Researcher: The target is a PIN domain nuclease from a toxin-antitoxin system of the Bacteroidota/Chlorobiota group: MPFLLDTHTFIWFINGDPNLPKGVIKEIQSLKNQCFISIASIWEIAIKSKLGKLSFSGGFDKLEEFLTENQIEILPITFNHIQTLNELDFQHRDPFDRILIAQGISEKITILTMDQNFKLYNVTVLW

The starting nanobody, numbered sequentially, is: EVQLVESGGGVVQPGGSLRLSCVASRIKFSVIVLAWYRQTPGNQRDWLATINIFSDTSYADSVKGRFTVSRDNAKNTVYLQMNSLRPEDTALYYCRDERLGYWGQGTLVTVSS

Predicted structure:
């Protein structure tokens, strides 16, 4: 089953943060599932890391190696994703969340997120 | 669910060395955090060492400098290299998936003269 990790879910996973539920960990670690991270989440991580607002084990330089070794695929942003984004109501304003929601709707991918605001949209979430 | 199988236990003289293996199956191995524990009769399992997904390691003070944990993702295996073994290292040794709490069956290490 394909899953799209939101930025916080991904960071909690690589840092071993106890806030990540065991049910979500089980889905990410399962051989039955393909995990994706949006290029938008990589961009968000780069910004927050540079600003000192985000730290994670191994540093940014290790991120590409981790994604490759764990078969976590980067989901690029397409024009169709932007068309979906343009049609979203402004129920919240985080641009990174909004593009993830648009990608989840457009690709019909379940998003692994704790954020209740995602439930306001026509996207499947798991937590 | 993950399946963990330890091996490499045996009898060794004080001052000797052993290498334990933990093979994990039914899981994406590169994303698990594995730890080694040991247990003597009548006691709780004691944490020894942990290796995370970036191969960063940590050790209990009792084994630091003598034991080394490592991983080989191509073989789905975590190793515990045990050097300068002492009689008090005699125990049943377990590996554990630290995130989900699954245990292996254990492998016995006996250090005796």
């Amino acid at each position: 089953m394909p899953f799209l990790l939101d930025t916080h879910t991904f960071i909690w996973f690589i840092n071993g943060d106890p806030n990540l539920p065991k049910g979500v960990i089980k889905e990410i670690q399962s051989l039955k599932n393909q995990c994706f991270i949006s290029i938008a989440s990589i961009w968000e991580i780069a910004i927050k890391s540079k600003l000192g607002k985000l730290s994670f084990s191994g540093g940014f330089d290790k991120l590409e190696e981790f994604l490759t070794e764990n078969q976590i695929e980067i989901l690029p942003i397409t024009f169709n994703h932007i068309q979906t984004l343009n049609e979203l109501d402004f129920q919240h304003r985080d641009p990174f969340d909004r593009i993830l929601i648009a990608q989840g709707i457009s690709e019909k991918i379940t998003i692994l997120t704790m954020d209740q605001n995602f439930k306001l949209y026509n996207v499947t979430v798991l937590w | 669910e993950v399946q963990l199988v330890e091996s490499g236990g045996g009898v060794v003289q004080p001052g000797g060395s052993l290498r334990l293996s933990c093979v994990a199956s039914r899981i994406k191995f590169s994303v698990i955090v594995l730890a080694w524990y040991r247990q003597t009769p009548g006691n709780q399992r004691d944490w020894l060492a942990t290796i995370n997904i970036f191969s960063d390691t940590s050790y209990a003070d009792s084994v630091k400098g003598r034991f080394t944990v490592s991983r080989d993702n191509a073989k789905n295996t975590v190793y515990l290299q045990m050097n300068s073994l002492r009689p008090e290292d005699t125990a049943l040794y377990y590996c554990r998936d630290e995130r989900l709490g699954y245990w292996g069956q254990g492998t016995l290490v006996t250090v005796s003269s």

Modeller: Every structure and binding change here is a computed prediction, not a measurement.

Researcher: The first trial combines I27L, D56F and R99T in the binder. Ile27 rests against target Gln29, Asp56 grazes Ser57, and Arg99 lies on Phe13 and Ile25, hydrogen-bonding to the Phe13 backbone. What would you anticipate?

Modeller: A predicted decline, with no reliable pose. Threonine may lack arginine's reach, but the three swaps cannot be separated. The starting design remains the incumbent, our best so far.

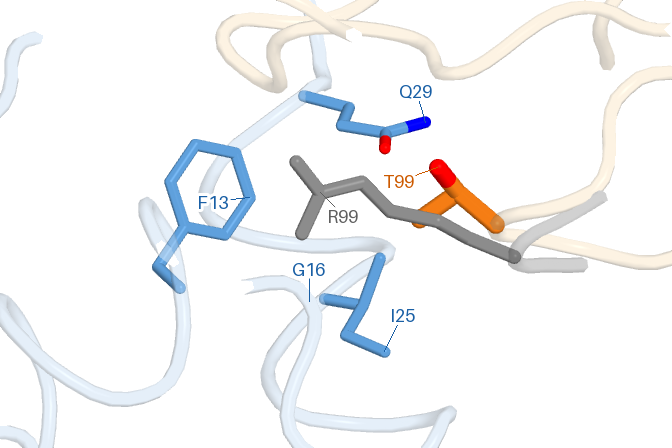
R99T, laid onto the earlier pose near target Phe13, Ile25 and Gln29, with the old side chain gray, the new orange and target residues blue. These views use one predicted model apiece and draw its polar contacts as dashes; only those that persist from model to model count as bonds in the text.

Researcher: Next come F54T, R99Y and L100N. Besides Arg99, these replace Phe54 in CDR2, which contacts target Ile14, Ser57, Gly58, Lys62 and Phe66, and Leu100 in CDR3, against Lys22 and Ile25. True or false: they favor binding.

Modeller: False; predicted binding worsens, and no placement is convincing. Making two hydrophobic contact residues polar could be the cause.

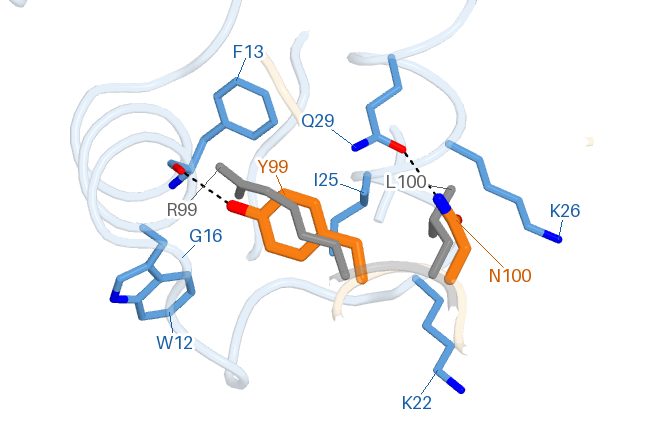
R99Y and L100N near target Phe13, Lys22 and Ile25.

Researcher: In CDR1, Arg26 brushes target Leu31, Ser30 hydrogen-bonds to Asn70 and the Glu69 backbone, and Val33 has no steady partner. Is the binder improved by R26N, S30G and V33I?

Modeller: It appears so, with a large predicted gain. Asn26 still brushes Leu31, Gly30 bonds to Asn70 through its backbone, and Ile33 just reaches Gly16. Binder Asp97 and Arg99 gain hydrogen bonds to Gln29, so the loops may settle better, though no single swap can be credited. All three enter the incumbent.

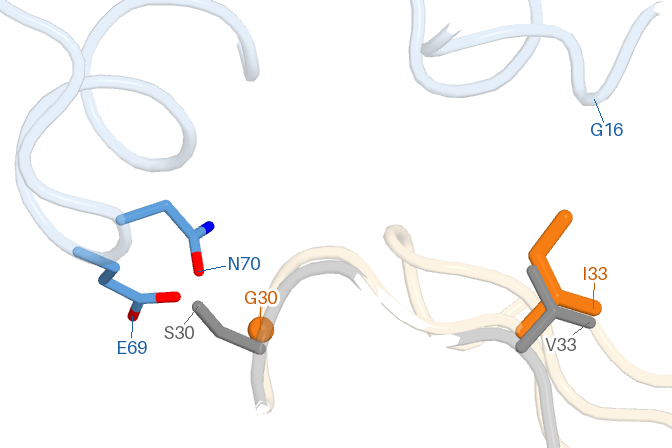
S30G and V33I with target Gly16, Glu69 and Asn70.

Researcher: Binder Leu100 now lies against Lys22, Ile25 and Lys26 of a target helix. How does L100D alter the interaction?

Modeller: It is greatly diminished in the prediction, leaving no credible pose. Despite the nearby lysines, a short carboxylate probably cannot replace leucine's nonpolar packing.

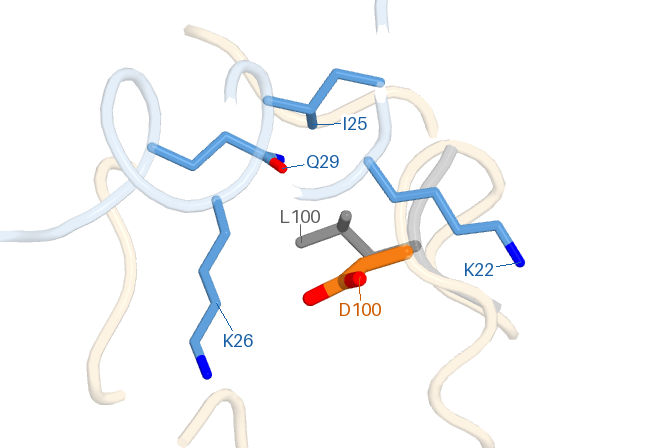
L100D beside target Lys22, Ile25 and Lys26.

Researcher: Binder Asn26 only skims target Leu31. Your verdict on N26I: tighter, looser or the same?

Modeller: Looser, as modelled. Isoleucine also only skims Leu31, so the added hydrophobicity seems to buy nothing. Elsewhere, binder Phe54 loses Lys62 and Asp97 loses its Gln29 bond, for no obvious local reason.

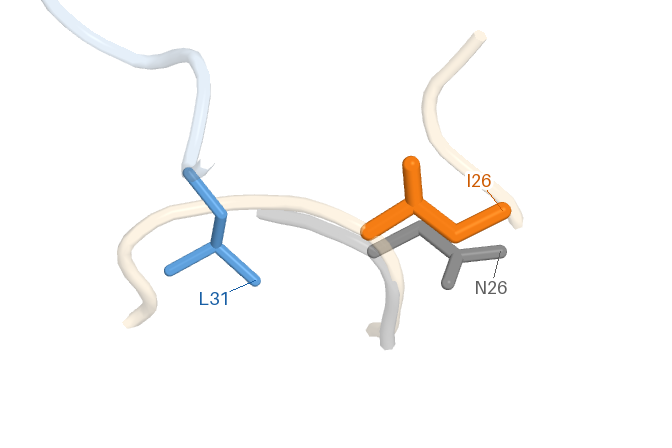
N26I next to target Leu31.

Researcher: What would you expect from L100I, replacing the leucine on target Lys22, Ile25 and Lys26?

Modeller: Essentially no predicted change, so leucine stays. Isoleucine keeps Ile25 and Lys26, although Lys22 and some contacts elsewhere drop away. A similar aliphatic side chain apparently suffices.

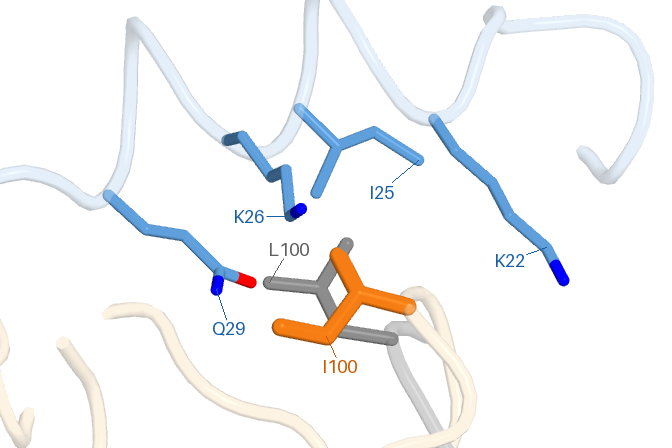
L100I beside target Lys22, Ile25 and Lys26.

Researcher: Binder Phe54 sits among target Ile14, Ser57, Gly58, Lys62 and Phe66. True or false: F54Y favors binding.

Modeller: False; it is predicted to disfavor binding strongly. Tyrosine hydrogen-bonds to the Ser57 backbone but loses Ile14 and Lys62, while binder Gly30 loses its Asn70 bond and Val31 leaves Phe66. Accommodating the hydroxyl may shift the ring and disturb CDR1.

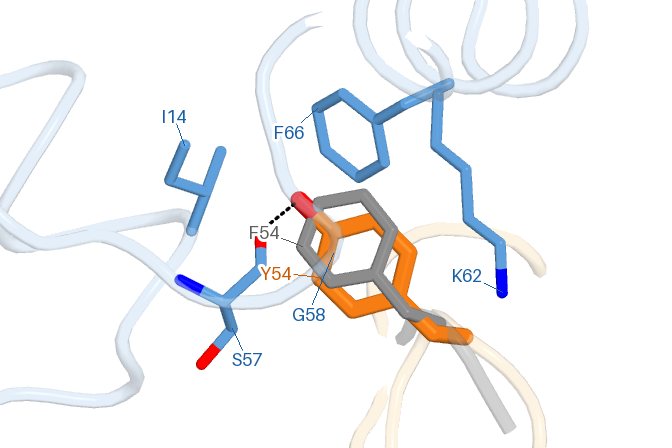
F54Y among target Ile14, Ser57, Gly58, Lys62 and Phe66.

Researcher: Binder Arg99 covers target Phe13 and Ile25 and bonds to Gln29 and the Phe13 backbone. Does R99D improve things?

Modeller: It appears not; modelled binding worsens. Aspartate keeps Ile25 and Gln29 but loses Phe13 entirely, probably because it is short and cannot donate to a backbone carbonyl. Binder Asp97 also loses Gln29, while Asp56 gains a bond to Ser57.

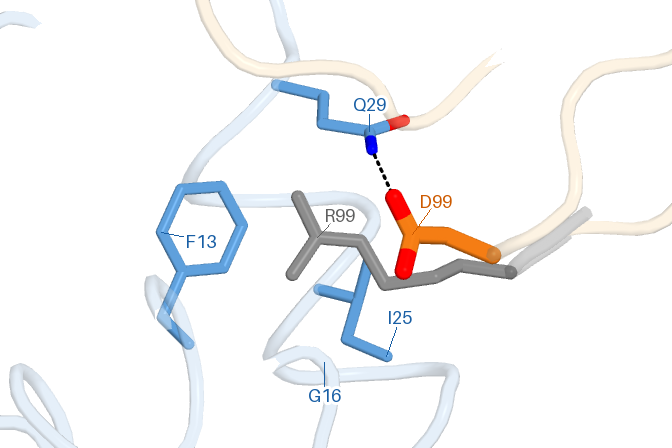
R99D near target Phe13, Ile25 and Gln29.

Researcher: The backbone of binder Gly30 bonds to target Asn70. How does G30Y change the interaction?

Modeller: Predicted binding falls sharply. The ring lies against Asn70 and Gln71, but the hydrogen bond goes, as do binder Val31's contact with Phe66 and Phe54's with Lys62. Its bulk may displace the loop.

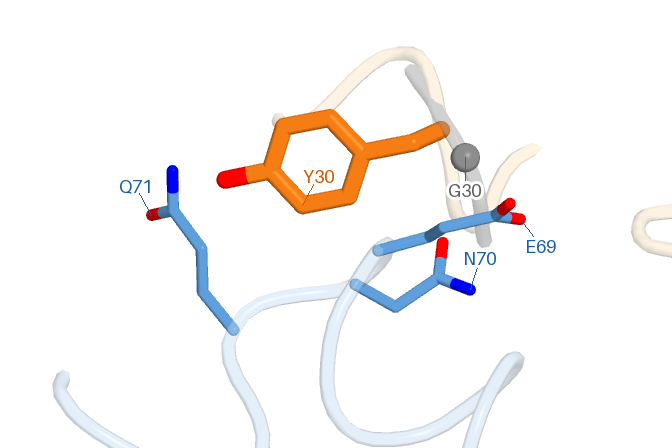
G30Y with target Glu69, Asn70 and Gln71.

Researcher: Tighter, looser or the same for L100Q, at the leucine touching target Lys22, Ile25 and Lys26?

Modeller: Much looser, by prediction. Glutamine keeps Ile25 and bonds to the Lys22 backbone but loses Lys26. Binder Lys28 also leaves Leu31, and Asp97 leaves Gln29. A hydrogen bond seems a poor trade for nonpolar surface here.

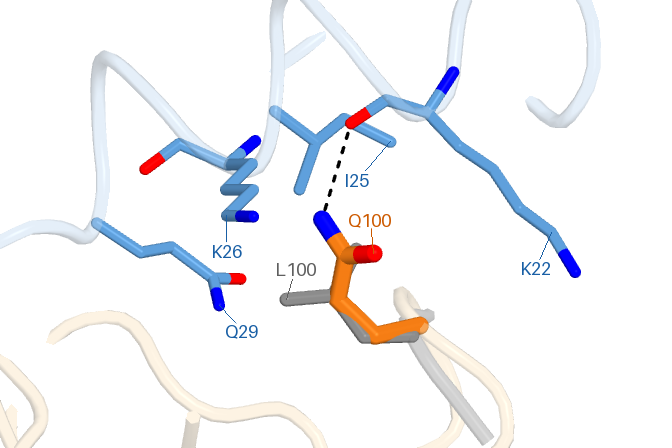
L100Q beside target Lys22, Ile25 and Lys26.

Researcher: What do you anticipate from F54M, replacing the ring amid target Ile14, Ser57, Gly58, Lys62 and Phe66?

Modeller: A predicted decline. Methionine keeps all those partners except Lys62, and binder Asp56 gains a bond to Ser57. A flexible chain may fill the site less well than a flat ring.

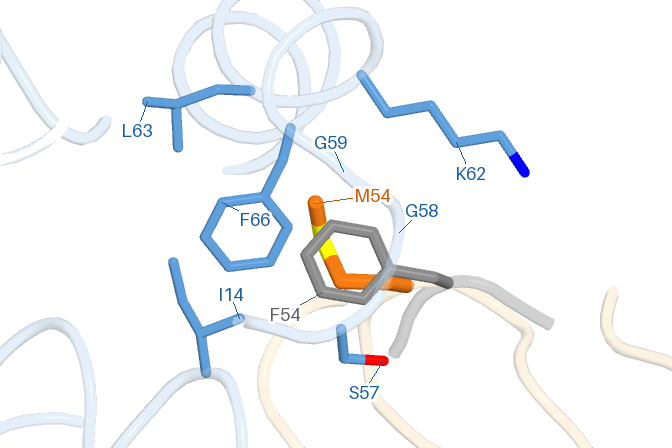
F54M among target Ile14, Ser57, Lys62 and Phe66.

Researcher: Binder Ile27 touches target Gln29, Ile33 grazes Gly16, and Arg99 engages Phe13, Ile25 and Gln29. True or false: I27L, I33L and R99L together favor binding.

Modeller: False; the predicted loss is large, and the pose becomes uncertain. Leucine cannot make arginine's side-chain hydrogen bonds, though the other swaps may contribute.

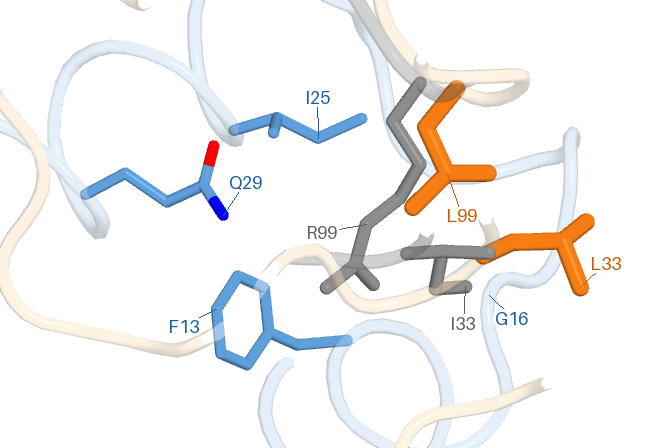
R99L and I33L near target Phe13, Gly16, Ile25 and Gln29.

Researcher: Binder Ile32 grazes target Gln29, Phe54 occupies its site by Ile14 and Phe66, and Tyr102 brushes Lys26. Do I32L, F54Y and Y102R improve the binder?

Modeller: It appears not; predicted binding is about level, so the incumbent stands. Leu32 packs against Gln29, and Arg102 bonds to it while binder Asp97 and Arg99 let go. Tyr54 again bonds to the Ser57 backbone and loses Ile14, but keeps Lys62. Since F54Y alone costs so much, its companions apparently compensate.

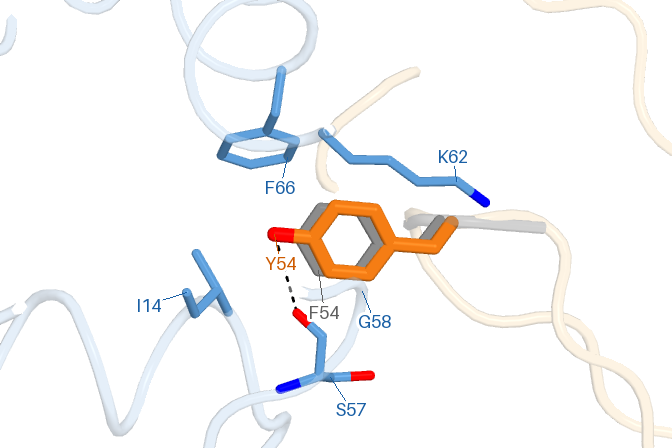
F54Y with target Ile14, Ser57, Lys62 and Phe66.

Researcher: How does G30N, at the glycine whose backbone bonds to target Asn70, alter the interaction?

Modeller: It is enhanced in the prediction, and Asn30 joins the incumbent. It rests against Asn70 and bonds to the Glu69 backbone, as the original serine did. A compact polar side chain seems to suit this helix end.

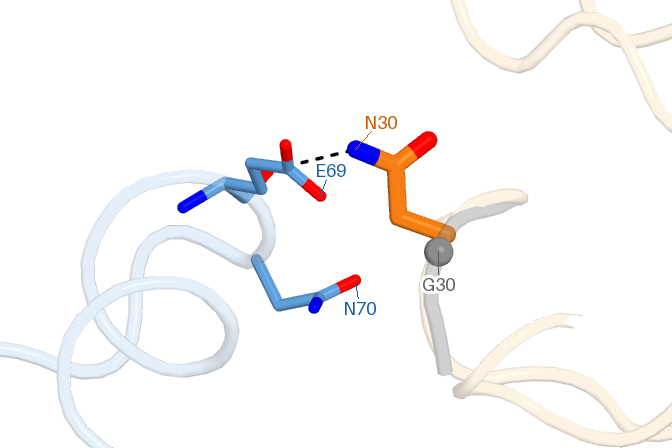
G30N with target Glu69 and Asn70.

Researcher: Binder Phe54 now touches target Ile14, Ser57, Lys62 and Phe66, Leu100 holds Lys22, Ile25 and Lys26, and Tyr102 skims Lys26. Your verdict on F54I, L100F and Y102I?

Modeller: Far looser in the model, with no dependable pose. All three replacements are hydrophobic, so shape probably matters too, but the blame cannot be assigned.

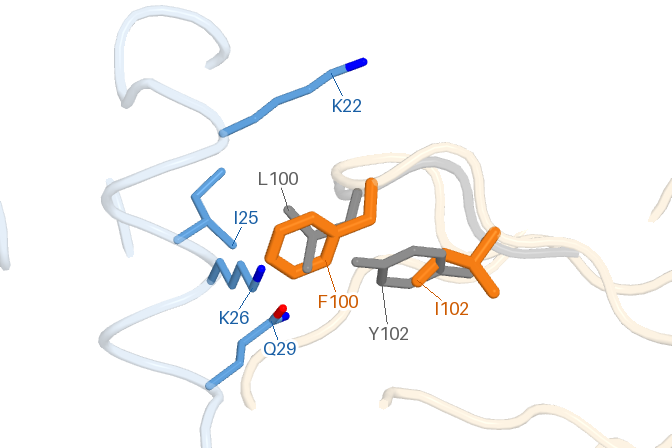
L100F and Y102I near target Lys22, Ile25 and Lys26.

Researcher: Binder Asn30 contacts target Asn70 and bonds to the Glu69 backbone. What would you expect from N30K?

Modeller: A predicted decline. Lysine keeps both interactions, and binder Asn52 gains a bond to Ser57, so the contacts don't explain it.

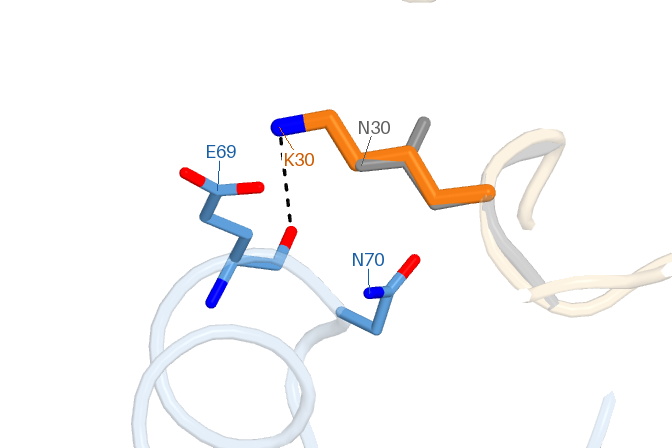
N30K with target Glu69 and Asn70.

Researcher: Binder Ile32 now rests against target Gln29. True or false: I32L alone favors binding.

Modeller: True, as predicted, and Leu32 enters the incumbent. Its partner is still Gln29, so the contacts reveal little; moving the branch away from the backbone may ease the fit.

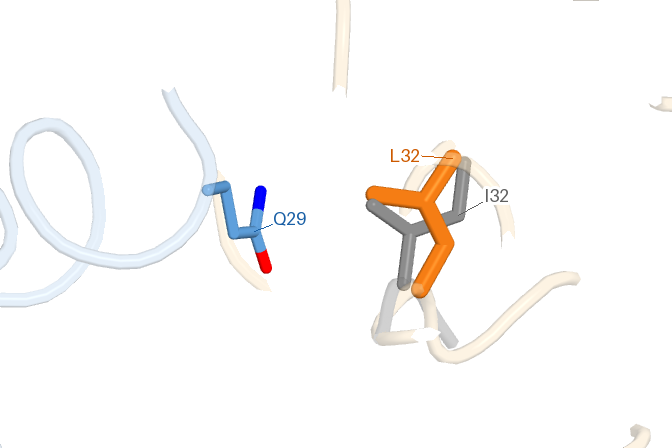
I32L against target Gln29.

Researcher: Binder Lys28 bonds to the backbones of target Ile28 and Asn33, pairs backbone to backbone with Gln29, and lies along Gln29, Ser30 and Leu31. Is K28D an improvement?

Modeller: It appears not; predicted binding drops steeply, with no trustworthy pose. Lysine's amine probably caps carbonyls at the end of this helix, which a short, negative aspartate would repel.

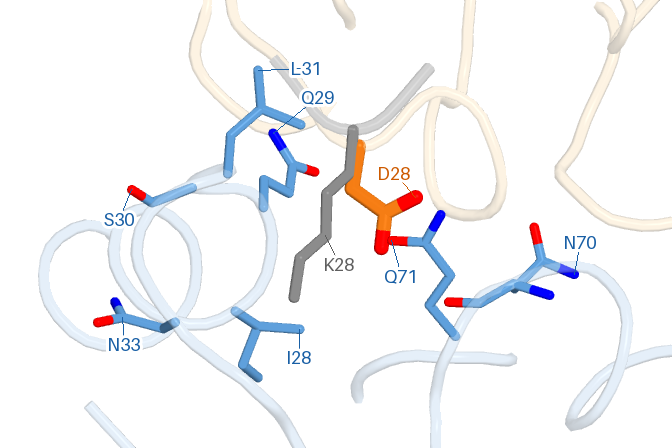
K28D, laid onto the earlier pose near target Ile28, Gln29, Leu31 and Asn33.

Researcher: Binder Val31 touches target Phe13, Gln29 and Asn70, Ile53 touches Ile14 and Phe66, and Leu100 touches Lys22, Ile25 and Lys26. How do V31F, I53F and L100E alter the interaction?

Modeller: It is greatly diminished in the model, which cannot place the binder with confidence. The rings may crowd their sites, and glutamate may repeat aspartate's problem at position 100, but neither effect is isolated.

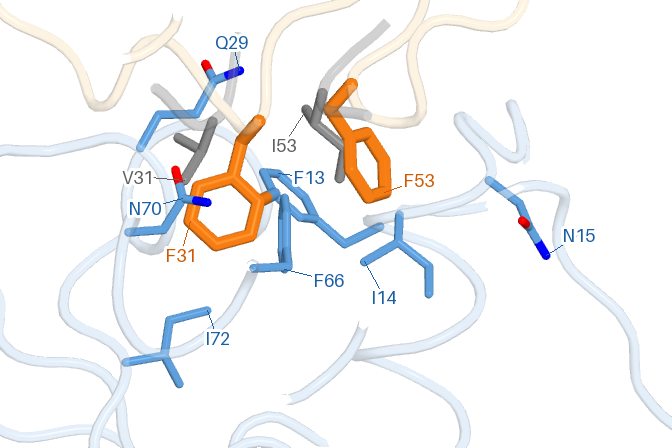
V31F and I53F near target Phe13, Ile14, Phe66 and Asn70.

Researcher: Which design is best overall?

Modeller: The incumbent, carrying R26N, S30N, I32L and V33I. It has a confident modelled interface and is predicted to bind far better than the start: EVQLVESGGGVVQPGGSLRLSCVASNIKFNVLILAWYRQTPGNQRDWLATINIFSDTSYADSVKGRFTVSRDNAKNTVYLQMNSLRPEDTALYYCRDERLGYWGQGTLVTVSS

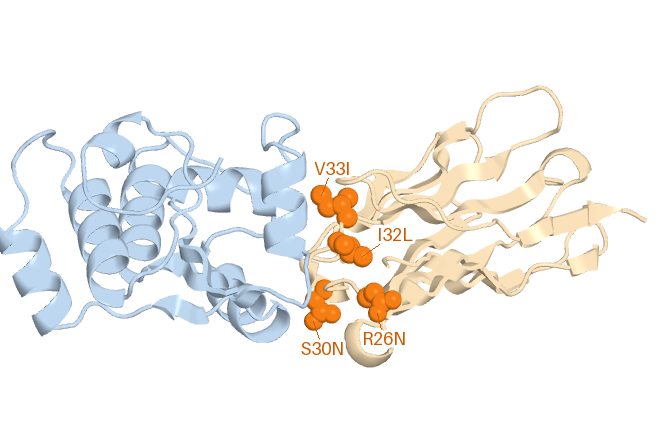
The final complex, with the target pale blue, the binder pale orange and side chains that differ from the start as orange spheres.

Researcher: What does this target want from a binder?

Modeller: The predictions favor nonpolar packing bordered by hydrogen bonds, many to the target's backbone. In CDR1, that means Lys28 reaching the backbones of Ile28 and Asn33, a compact polar Asn30 at Glu69 and Asn70, and Leu32 against Gln29. Binder Val31 covers Phe13 and Ile53 covers Ile14 and Phe66, though neither is tested alone.

In CDR2, they favor phenylalanine at 54 against target Ile14 and Phe66, with binder Asn52 and Asp56 bonding to Ser57. In CDR3, they favor arginine at 99 spanning Phe13, Ile25 and Gln29, with binder Asp97 also bonding to Gln29, and leucine or isoleucine at 100 against Ile25 and Lys26.

They disfavor aspartate at binder positions 28, 99 and 100, glutamine at 100, isoleucine at 26, tyrosine or lysine at 30, and tyrosine or methionine as lone swaps at 54. An added hydrogen bond that costs nonpolar packing tends to be a poor bargain in these predictions.